The surface this nanobody covers is formed by helices and adjoining loops of a DUF4325 domain-containing protein from Sphingobacteriaceae. It offers a mixture of aromatic rings, polar side chains and exposed backbone. All structures and binding effects described here are inferred by computation, not observed in experiments.

Target sequence: MDLMISQVIDGNTAIAPSKGESVHEKIKQALIDQETVILDFTGMELMTTAFLNSAIGQLYAEFSTELLRDKLKIKWISQSDAVLLKKVTDTAKIYFANPADFEGNINERING

Starting nanobody sequence: QVQLVESGGGLVQAGGSLRLSCAASGYTFRLLAMGWYRQAPGKERELVAGINARGDETYYADSVKGRFTISRDNAKNTVYLQMNSLKPEDTAVYYCAALRFGAGITRYWGQGTQVTVSS

Structure prediction before any mutation:
Amino acid sequence: MDLMISQVIDGNTAIAPSKGESVHEKIKQALIDQETVILDFTGMELMTTAFLNSAIGQLYAEFSTELLRDKLKIKWISQSDAVLLKKVTDTAKIYFANPADFEGNINERING
Amino acid sequence: QVQLVESGGGLVQAGGSLRLSCAASGYTFRLLAMGWYRQAPGKERELVAGINARGDETYYADSVKGRFTISRDNAKNTVYLQMNSLKPEDTAVYYCAALRFGAGITRYWGQGTQVTVSS
Repeated sequence: MDLMISQVIDGNTAIAPSKGESVHEKIKQALIDQETVILDFTGMELMTTAFLNSAIGQLYAEFSTELLRDKLKIKWISQSDAVLLKKVTDTAKIYFANPADFEGNINERING
Repeated sequence: QVQLVESGGGLVQAGGSLRLSCAASGYTFRLLAMGWYRQAPGKERELVAGINARGDETYYADSVKGRFTISRDNAKNTVYLQMNSLKPEDTAVYYCAALRFGAGITRYWGQGTQVTVSS
């Protein structure tokens, strides 16, 4: 299945987490249906880590790293957006795979 | 803001059991990694048990392996710590913790529940 991000979000700027959720739901449904997903970045002009975490990063909560490596493919991504995506996915892999990393690379906040 | 409320602490005889509960609110529970820490008087707070957001990977400190079990119920937005074969050295304030994935990773704490194991 080919998913063009600009068509899913009806635009070329990917800032809001809510637009990331729209992409996430389409990817998730395709993966549940055991399809390979080709995520197409053609025409994207601005992307944030907030969008990428919502769209792609949270997939690591529901799917193994191995499955995502095998079934989620990327095309036509700019170099700068690829760097952002790699940071998002590397962090998500650590976060979702191993609770022992509570002590590791964590930005801590105190919530009272 | 993620909010965490612990319950189930109390006084128990050595060899006994307790089950701690931690209800989470203010965020999508399925996306939270959950953990239990404890802090005895005069000691550093230590990670006792953890469970990832998927619920398929767990961590236990060596001092509690085989005696404590962490679990989660995503329908009730609750994480549990079943503590069996309790020892006096398990006496501590037990804290629920959550990790939120987002632009970075943020840790949240509950207010704690006292567990006291008498000899």

At the start, all three binding loops (CDR1, CDR2 and CDR3) touch the target, as do the binder's framework residues Y37 and L47. Each mutant is made from, and compared with, the best design so far, called the working design.

## R107W

What happens when R107W puts tryptophan in place of an arginine in CDR3? The mutant is a poorer predicted binder. The arginine hydrogen-bonds to the backbone of target F102, while the mutant cannot be placed reliably on the target. A rigid indole may be unable to stand in for a long, flexible hydrogen-bond donor. The starting sequence remains the working design.

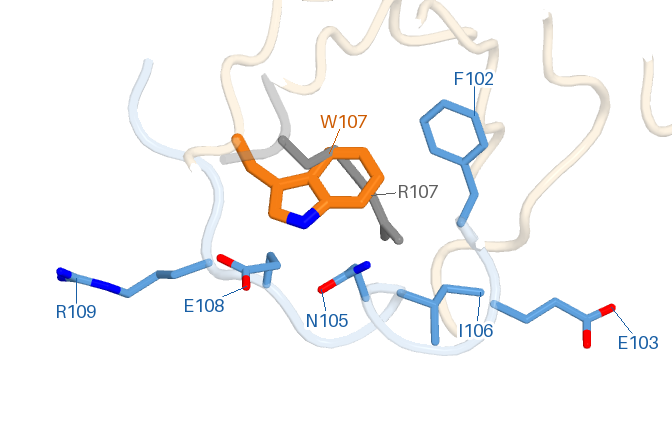
R107W near target F102, E103 and I106, with the old side chain in gray, the new one in orange and target residues in blue. The close-ups each come from a single predicted structure, whose polar contacts are dashed; the text follows the consensus of the predictions, so the two can differ.

## L99E

How does the binder respond to L99E, which brings a negative charge into CDR3? The calculation disfavors it, and leucine stays. Binder L99 rests against target Y95 and F102, and its backbone hydrogen-bonds to Y95. No dependable arrangement emerges for the mutant, but a likely cost is stripping water from a carboxylate to seat it against aromatic rings.

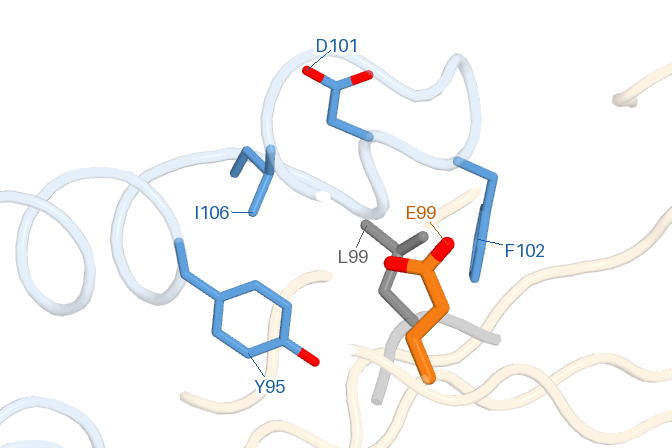
L99E with target Y95, D101, F102 and I106.

## E57K

What does reversing a charge in CDR2 with E57K do? It gives a better predicted binder. Glutamate touches target P99, whereas lysine lies along both N98 and P99, perhaps because its longer hydrocarbon stem suits this loop.

Other contacts shift too. Binder N52 moves its hydrogen bond from the backbone of target F96 to that of N98, and binder Y37 gains one to the backbone of target F102. Binder R54 and L99 lose their packing with target A61 and Y95, respectively. E57K enters the working design.

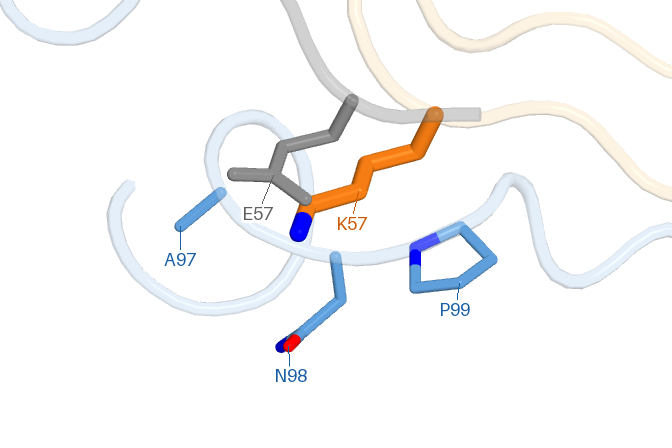
E57K beside target A97, N98 and P99.

## R54F

How does R54F, an aromatic substitution in CDR2, fare? It is strongly disfavored by the calculation. In the working design, binder R54 hydrogen-bonds to the backbone of target Y60 and F96 and also leans on F96. The mutant's position on the target is uncertain, but a phenyl ring cannot donate those bonds, which plausibly accounts for the drop. Arginine is kept.

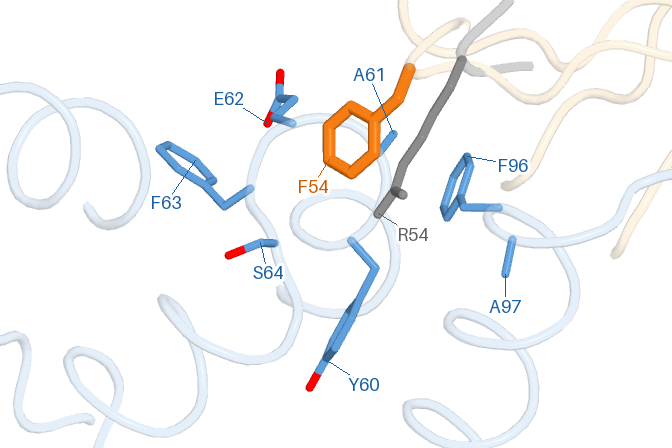
R54F with target Y60, A61, F63 and F96.

## I105Y

What follows when I105Y exchanges a CDR3 isoleucine for tyrosine? The calculation favors the mutant, which becomes the working design. Isoleucine contacts target Y95 and shares a backbone-to-backbone hydrogen bond with target N107. Tyrosine gives up that bond but reaches target T91, Y95 and I110, suggesting that a broad ring covers this patch better.

Binder A53 and L99 also gain packing against target Y95, and binder R30 no longer sits near the like charge of target K28. Binder N52 switches back to the backbone of target F96, and binder Y37 loses its bond to the backbone of target F102.

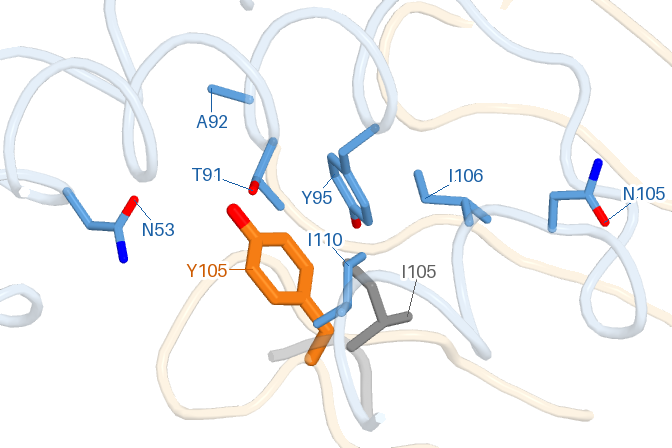
I105Y among target T91, Y95, I106 and I110.

## Y59N

What is the effect of Y59N, which trades a CDR2 ring for a small amide? The result is a better predicted binder. Tyrosine only grazes target P99, while asparagine settles against it. Meanwhile, binder Y37 gains a hydrogen bond to target E103, binder N52 gains one to the backbone of target N98, and binder K57 packs against N98. The smaller side chain may let CDR2 fit this loop more closely. Y59N joins E57K+I105Y in the working design.

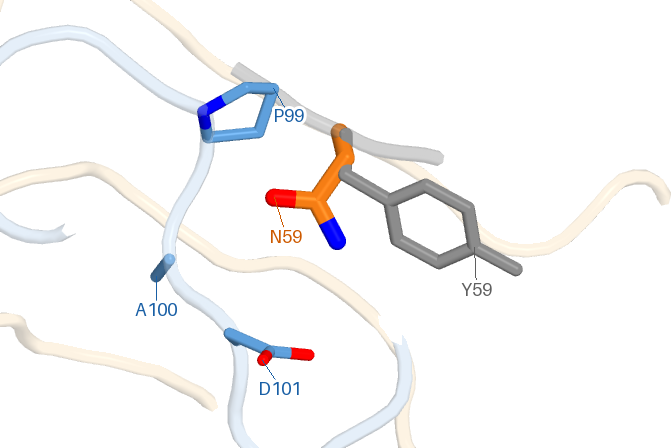
Y59N next to target P99, A100 and D101.

## R30M

Does removing a positive charge from CDR1 with R30M matter? Predicted binding is about the same. Arginine hydrogen-bonds to target Q58, and methionine instead lies against target E62. One contact may roughly compensate for the other. With no clear gain, the working design retains R30.

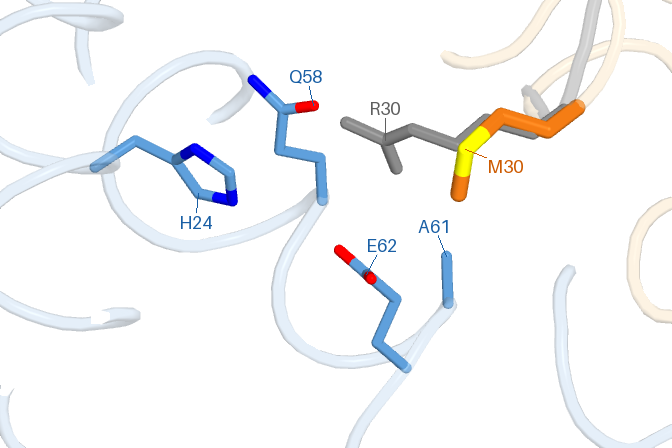
R30M with target H24, Q58, A61 and E62.

## L31S

What comes of L31S, a small polar substitution at the next CDR1 position? This mutant is a poorer predicted binder and is set aside. Leucine packs against target Q58 and F96. Serine keeps the backbone hydrogen bond to target Y95 and adds a bond to Q58, but gives up the packing. Binder R30 also loses its bond to Q58 and binder A33 its packing with Y95, although binder F101 picks up target T91. The new polar contact seems not to repay the lost nonpolar surface.

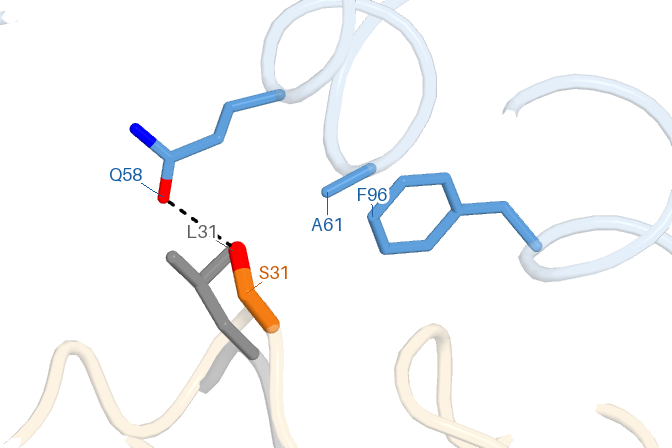
L31S beside target Q58, A61 and F96.

## F101V

Where does F101V, a change from aromatic to branched aliphatic in CDR3, leave the design? It is a far poorer predicted binder. Binder F101 nestles among target N53, G57, Q58, A92, Y95 and F96, bridging helices, with a backbone hydrogen bond to Y95. There is no trustworthy model of the valine complex, but valine is probably too short to fill that space. Phenylalanine stays.

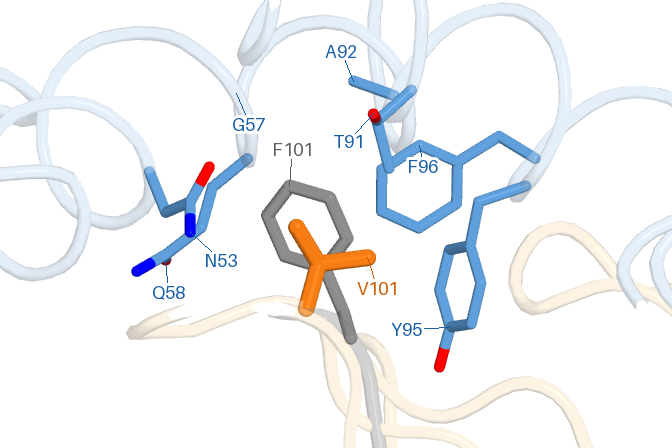
F101V among target N53, G57, Q58, A92, Y95 and F96.

## L32H

How does the calculation treat L32H, which places an imidazole ring in CDR1? It disfavors the mutant by a wide margin, so the mutation is dropped. Both leucine and histidine merely brush target Y95. Farther off, binder N52 loses its hydrogen bond to the backbone of target N98, and binder K57 loses its packing there. The direct contacts do not explain so large an effect; a polar ring might disturb how the binder's own loops sit.

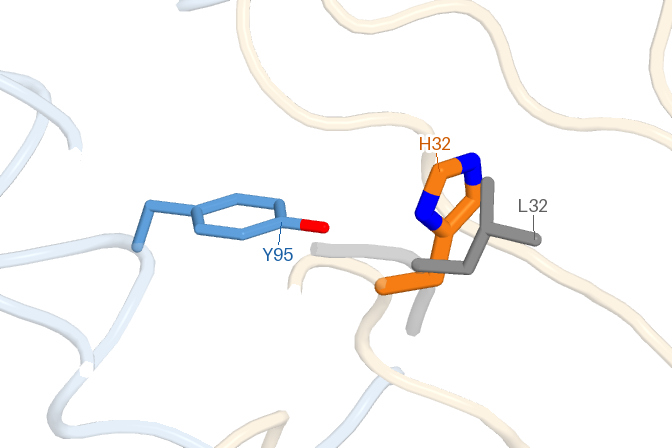
L32H and target Y95.

## F101Y

What changes when F101Y adds a hydroxyl to the CDR3 phenylalanine? The calculation has no clear preference. Tyrosine packs against the same target residues and hydrogen-bonds to target N53, while the backbone bond to target Y95 disappears. Taken with the valine result, this suggests that the aromatic ring is what counts and the hydroxyl brings little net benefit. The working design keeps F101.

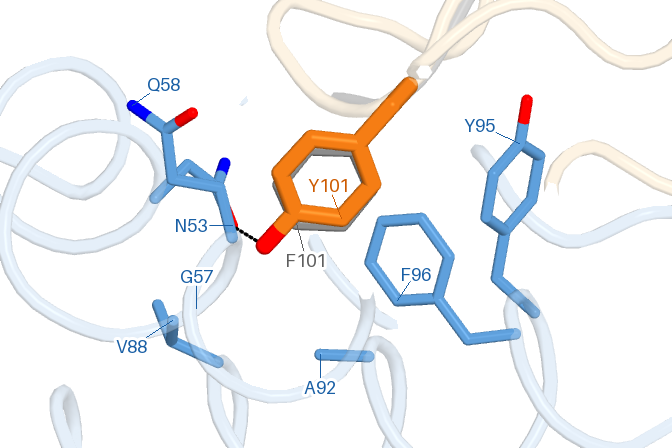
F101Y among target N53, G57, Q58, A92, Y95 and F96.

## L32M

What does L32M, with its unbranched, sulfur-containing side chain, do in CDR1? It yields a better predicted binder and is carried forward. Methionine, like leucine, has only marginal contact with target Y95, so the interface offers no explanation. One reading that also fits histidine is that this position supports the binder's loops through nonpolar packing, for which flexible methionine is well suited.

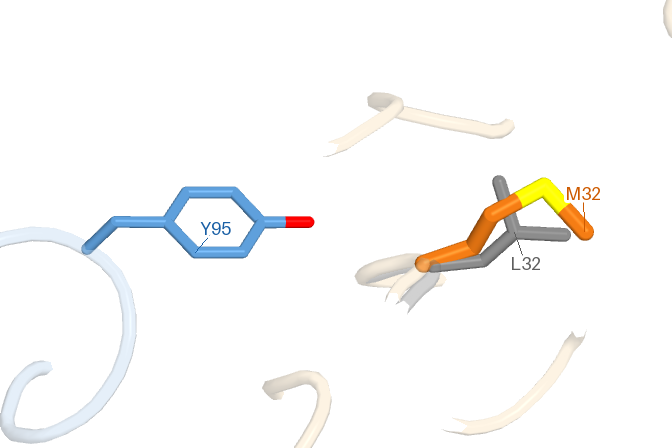
L32M and target Y95.

## Y105I

With Y59N+L32M now in place, what happens if Y105I restores the original CDR3 residue? The reversal is heavily disfavored by the calculation. Tyrosine here contacts target T91, Y95 and I106. Isoleucine keeps Y95 and I106 but misses T91, and binder A33 loses touch with target A100. New hydrogen bonds, from the backbones of binder I105 and G102 to target N107 and N53 respectively, apparently do not compensate. This agrees with the earlier result at this position, and tyrosine is retained.

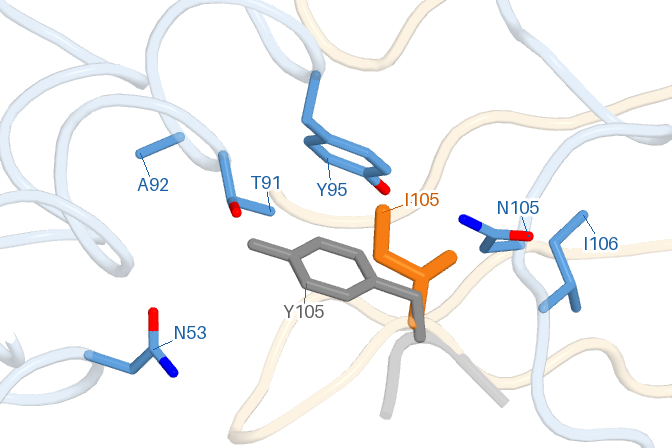
Y105I with target N53, T91, Y95 and I106.

## R100V

How does R100V, replacing a long charged CDR3 residue with a short nonpolar one, turn out? The mutant is a poorer predicted binder, and arginine stays. Neither residue does more than skim target Y95, and binder F101 even gains a backbone hydrogen bond to it. The contacts leave this result unexplained, though a change in charge or loop shape could be responsible.

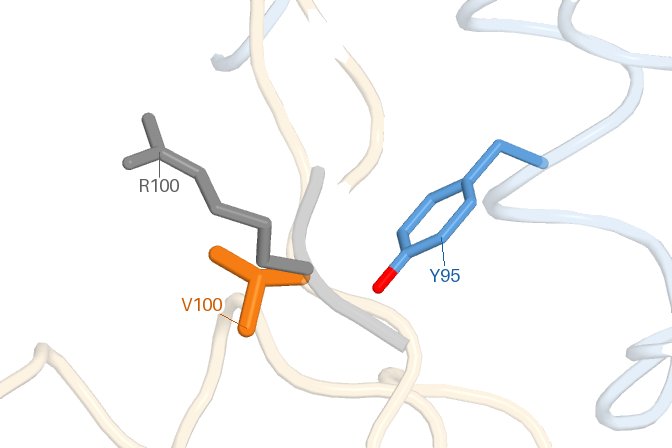
R100V and target Y95.

## A53V

What is the consequence of enlarging a CDR2 alanine with A53V? It makes a much poorer predicted binder. Both side chains sit against target Y95 and F96, but their neighbors rearrange. Binder R54 loses its packing with F96 while gaining a hydrogen bond to the backbone of target A61, and binder N52 loses its bond to the backbone of target N98. The extra methyl groups may crowd a snug site and displace the loop. Alanine is kept.

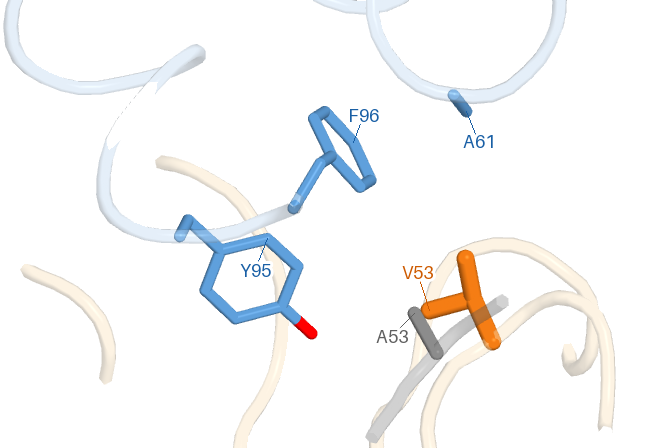
A53V beside target A61, Y95 and F96.

## R107Y

How does tyrosine perform toward the end of CDR3, in R107Y? The calculation disfavors it. By now binder R107 packs against target F102, hydrogen-bonds to its backbone and forms a salt bridge with target E103. Tyrosine preserves only the packing. Binder Y37 also loses its bond to E103, and binder A33 its contact with target A100. As with tryptophan, a ring seems unable to replace arginine's polar interactions, and the working design is unchanged.

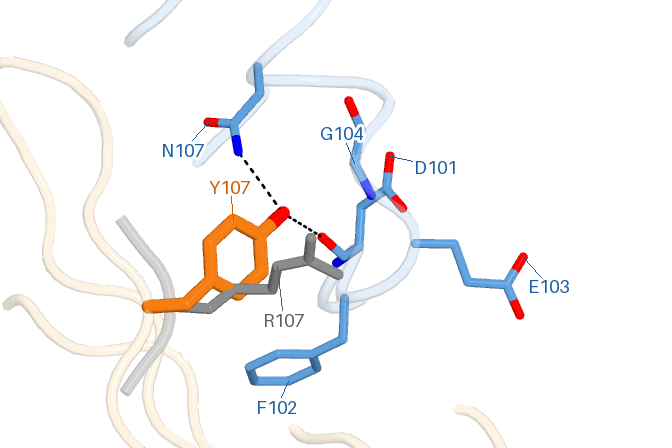
R107Y with target D101, F102 and E103.

## A97T

What does A97T do at the base of CDR3? It produces a poorer predicted binder and is not adopted. Alanine touches target F102, whereas threonine makes no consistent contact with the target. Binder Y37 loses both its packing with F102 and its bond to target E103, and binder N52 exchanges its hydrogen bond to target N98 for packing. Binder L47 and N59 gain contacts with target D101. The pattern suggests that the larger side chain unsettles the seat of target F102.

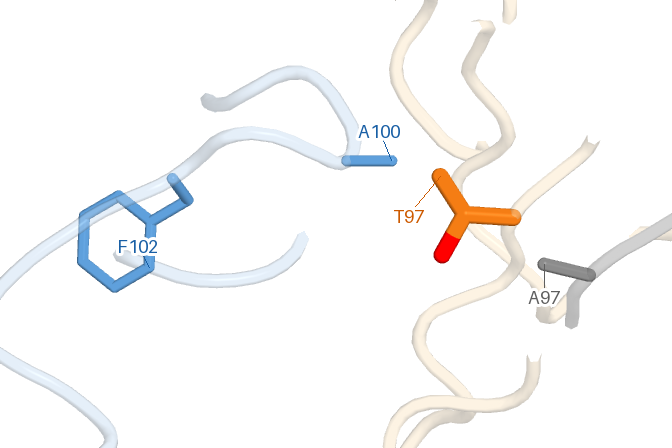
A97T near target A100 and F102.

## L31N

What if L31N gives CDR1 an amide of roughly leucine's size? The mutant is disfavored by the calculation, so leucine remains. Like serine, asparagine hydrogen-bonds to target Q58 and keeps the backbone bond to target Y95, but loses the packing with target Q58 and F96. Binder L99 and Y105 also stop packing against Y95, and Y105 shifts from target T91 to N107.

New contacts from binder R30 to target E62 and from the backbone of binder F101 to Y95 appear insufficient. Both polar substitutions point to a need for nonpolar surface here.

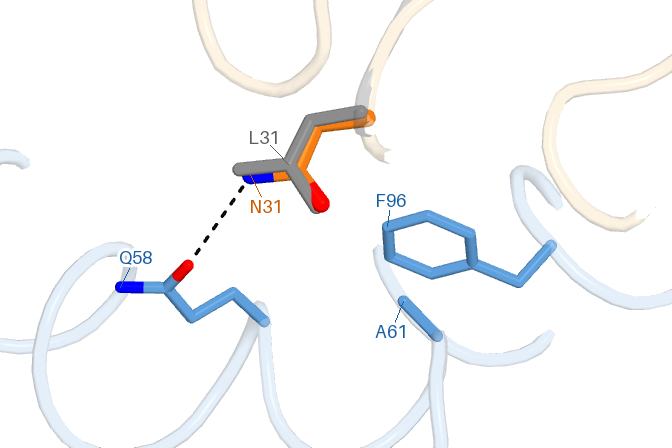
L31N beside target Q58, A61 and F96.

## G50L

What results when G50L gives a CDR2 glycine a full side chain? The mutant is a poorer predicted binder. Glycine scarcely reaches target A100, and leucine does pack against it. However, binder A33 moves from A100 to target P99, binder Y37 loses its packing with target F102, and binder N52 loses its bond to the backbone of target N98. Although binder Y105 gains contact with F102 and binder F101 a backbone bond to target Y95, the added bulk probably disrupts more than it contributes. Glycine stays.

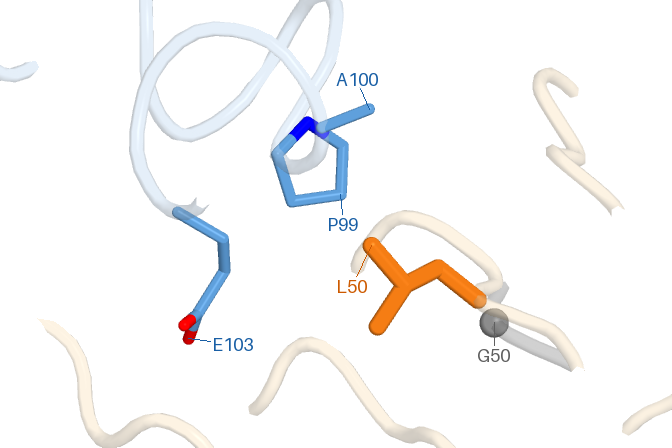
G50L with target P99, A100 and E103.

## The resulting design

The best design overall carries L32M+E57K+Y59N+I105Y. It is a far better predicted binder than the starting nanobody, and its interface is modelled with confidence.

Final sequence: QVQLVESGGGLVQAGGSLRLSCAASGYTFRLMAMGWYRQAPGKERELVAGINARGDKTNYADSVKGRFTISRDNAKNTVYLQMNSLKPEDTAVYYCAALRFGAGYTRYWGQGTQVTVSS

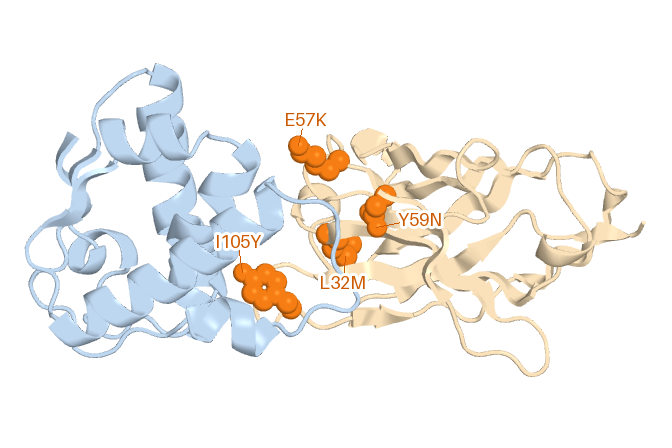
The whole final complex, with the target in pale blue, the binder in pale orange and the side chains that differ from the start as orange spheres.

## What this target wants from a binder

The predictions favor a binder that packs closely around the target's Y95, F96 and F102. On the binder, that means an aromatic ring at 101, either phenylalanine or tyrosine, along with tyrosine at 105 and nonpolar leucines at 31 and 99. Arginine is preferred at 54 and 107, where it hydrogen-bonds to the target's backbone and, at 107, pairs with target E103. Along the target's loop at N98 and P99, the calculation favors binder K57 and N59. It also prefers methionine at binder position 32, for reasons the contacts do not reveal, while position 30 accepts arginine or methionine.

The predictions argue against added bulk at binder G50, A53 and A97, small polar residues at 31, histidine at 32, glutamate at 99, valine at 100 or 101, and aromatic replacements for R54 or R107. An extra hydrogen bond or a new patch of contact need not improve predicted binding, especially when the packing around the target's aromatic rings suffers for it.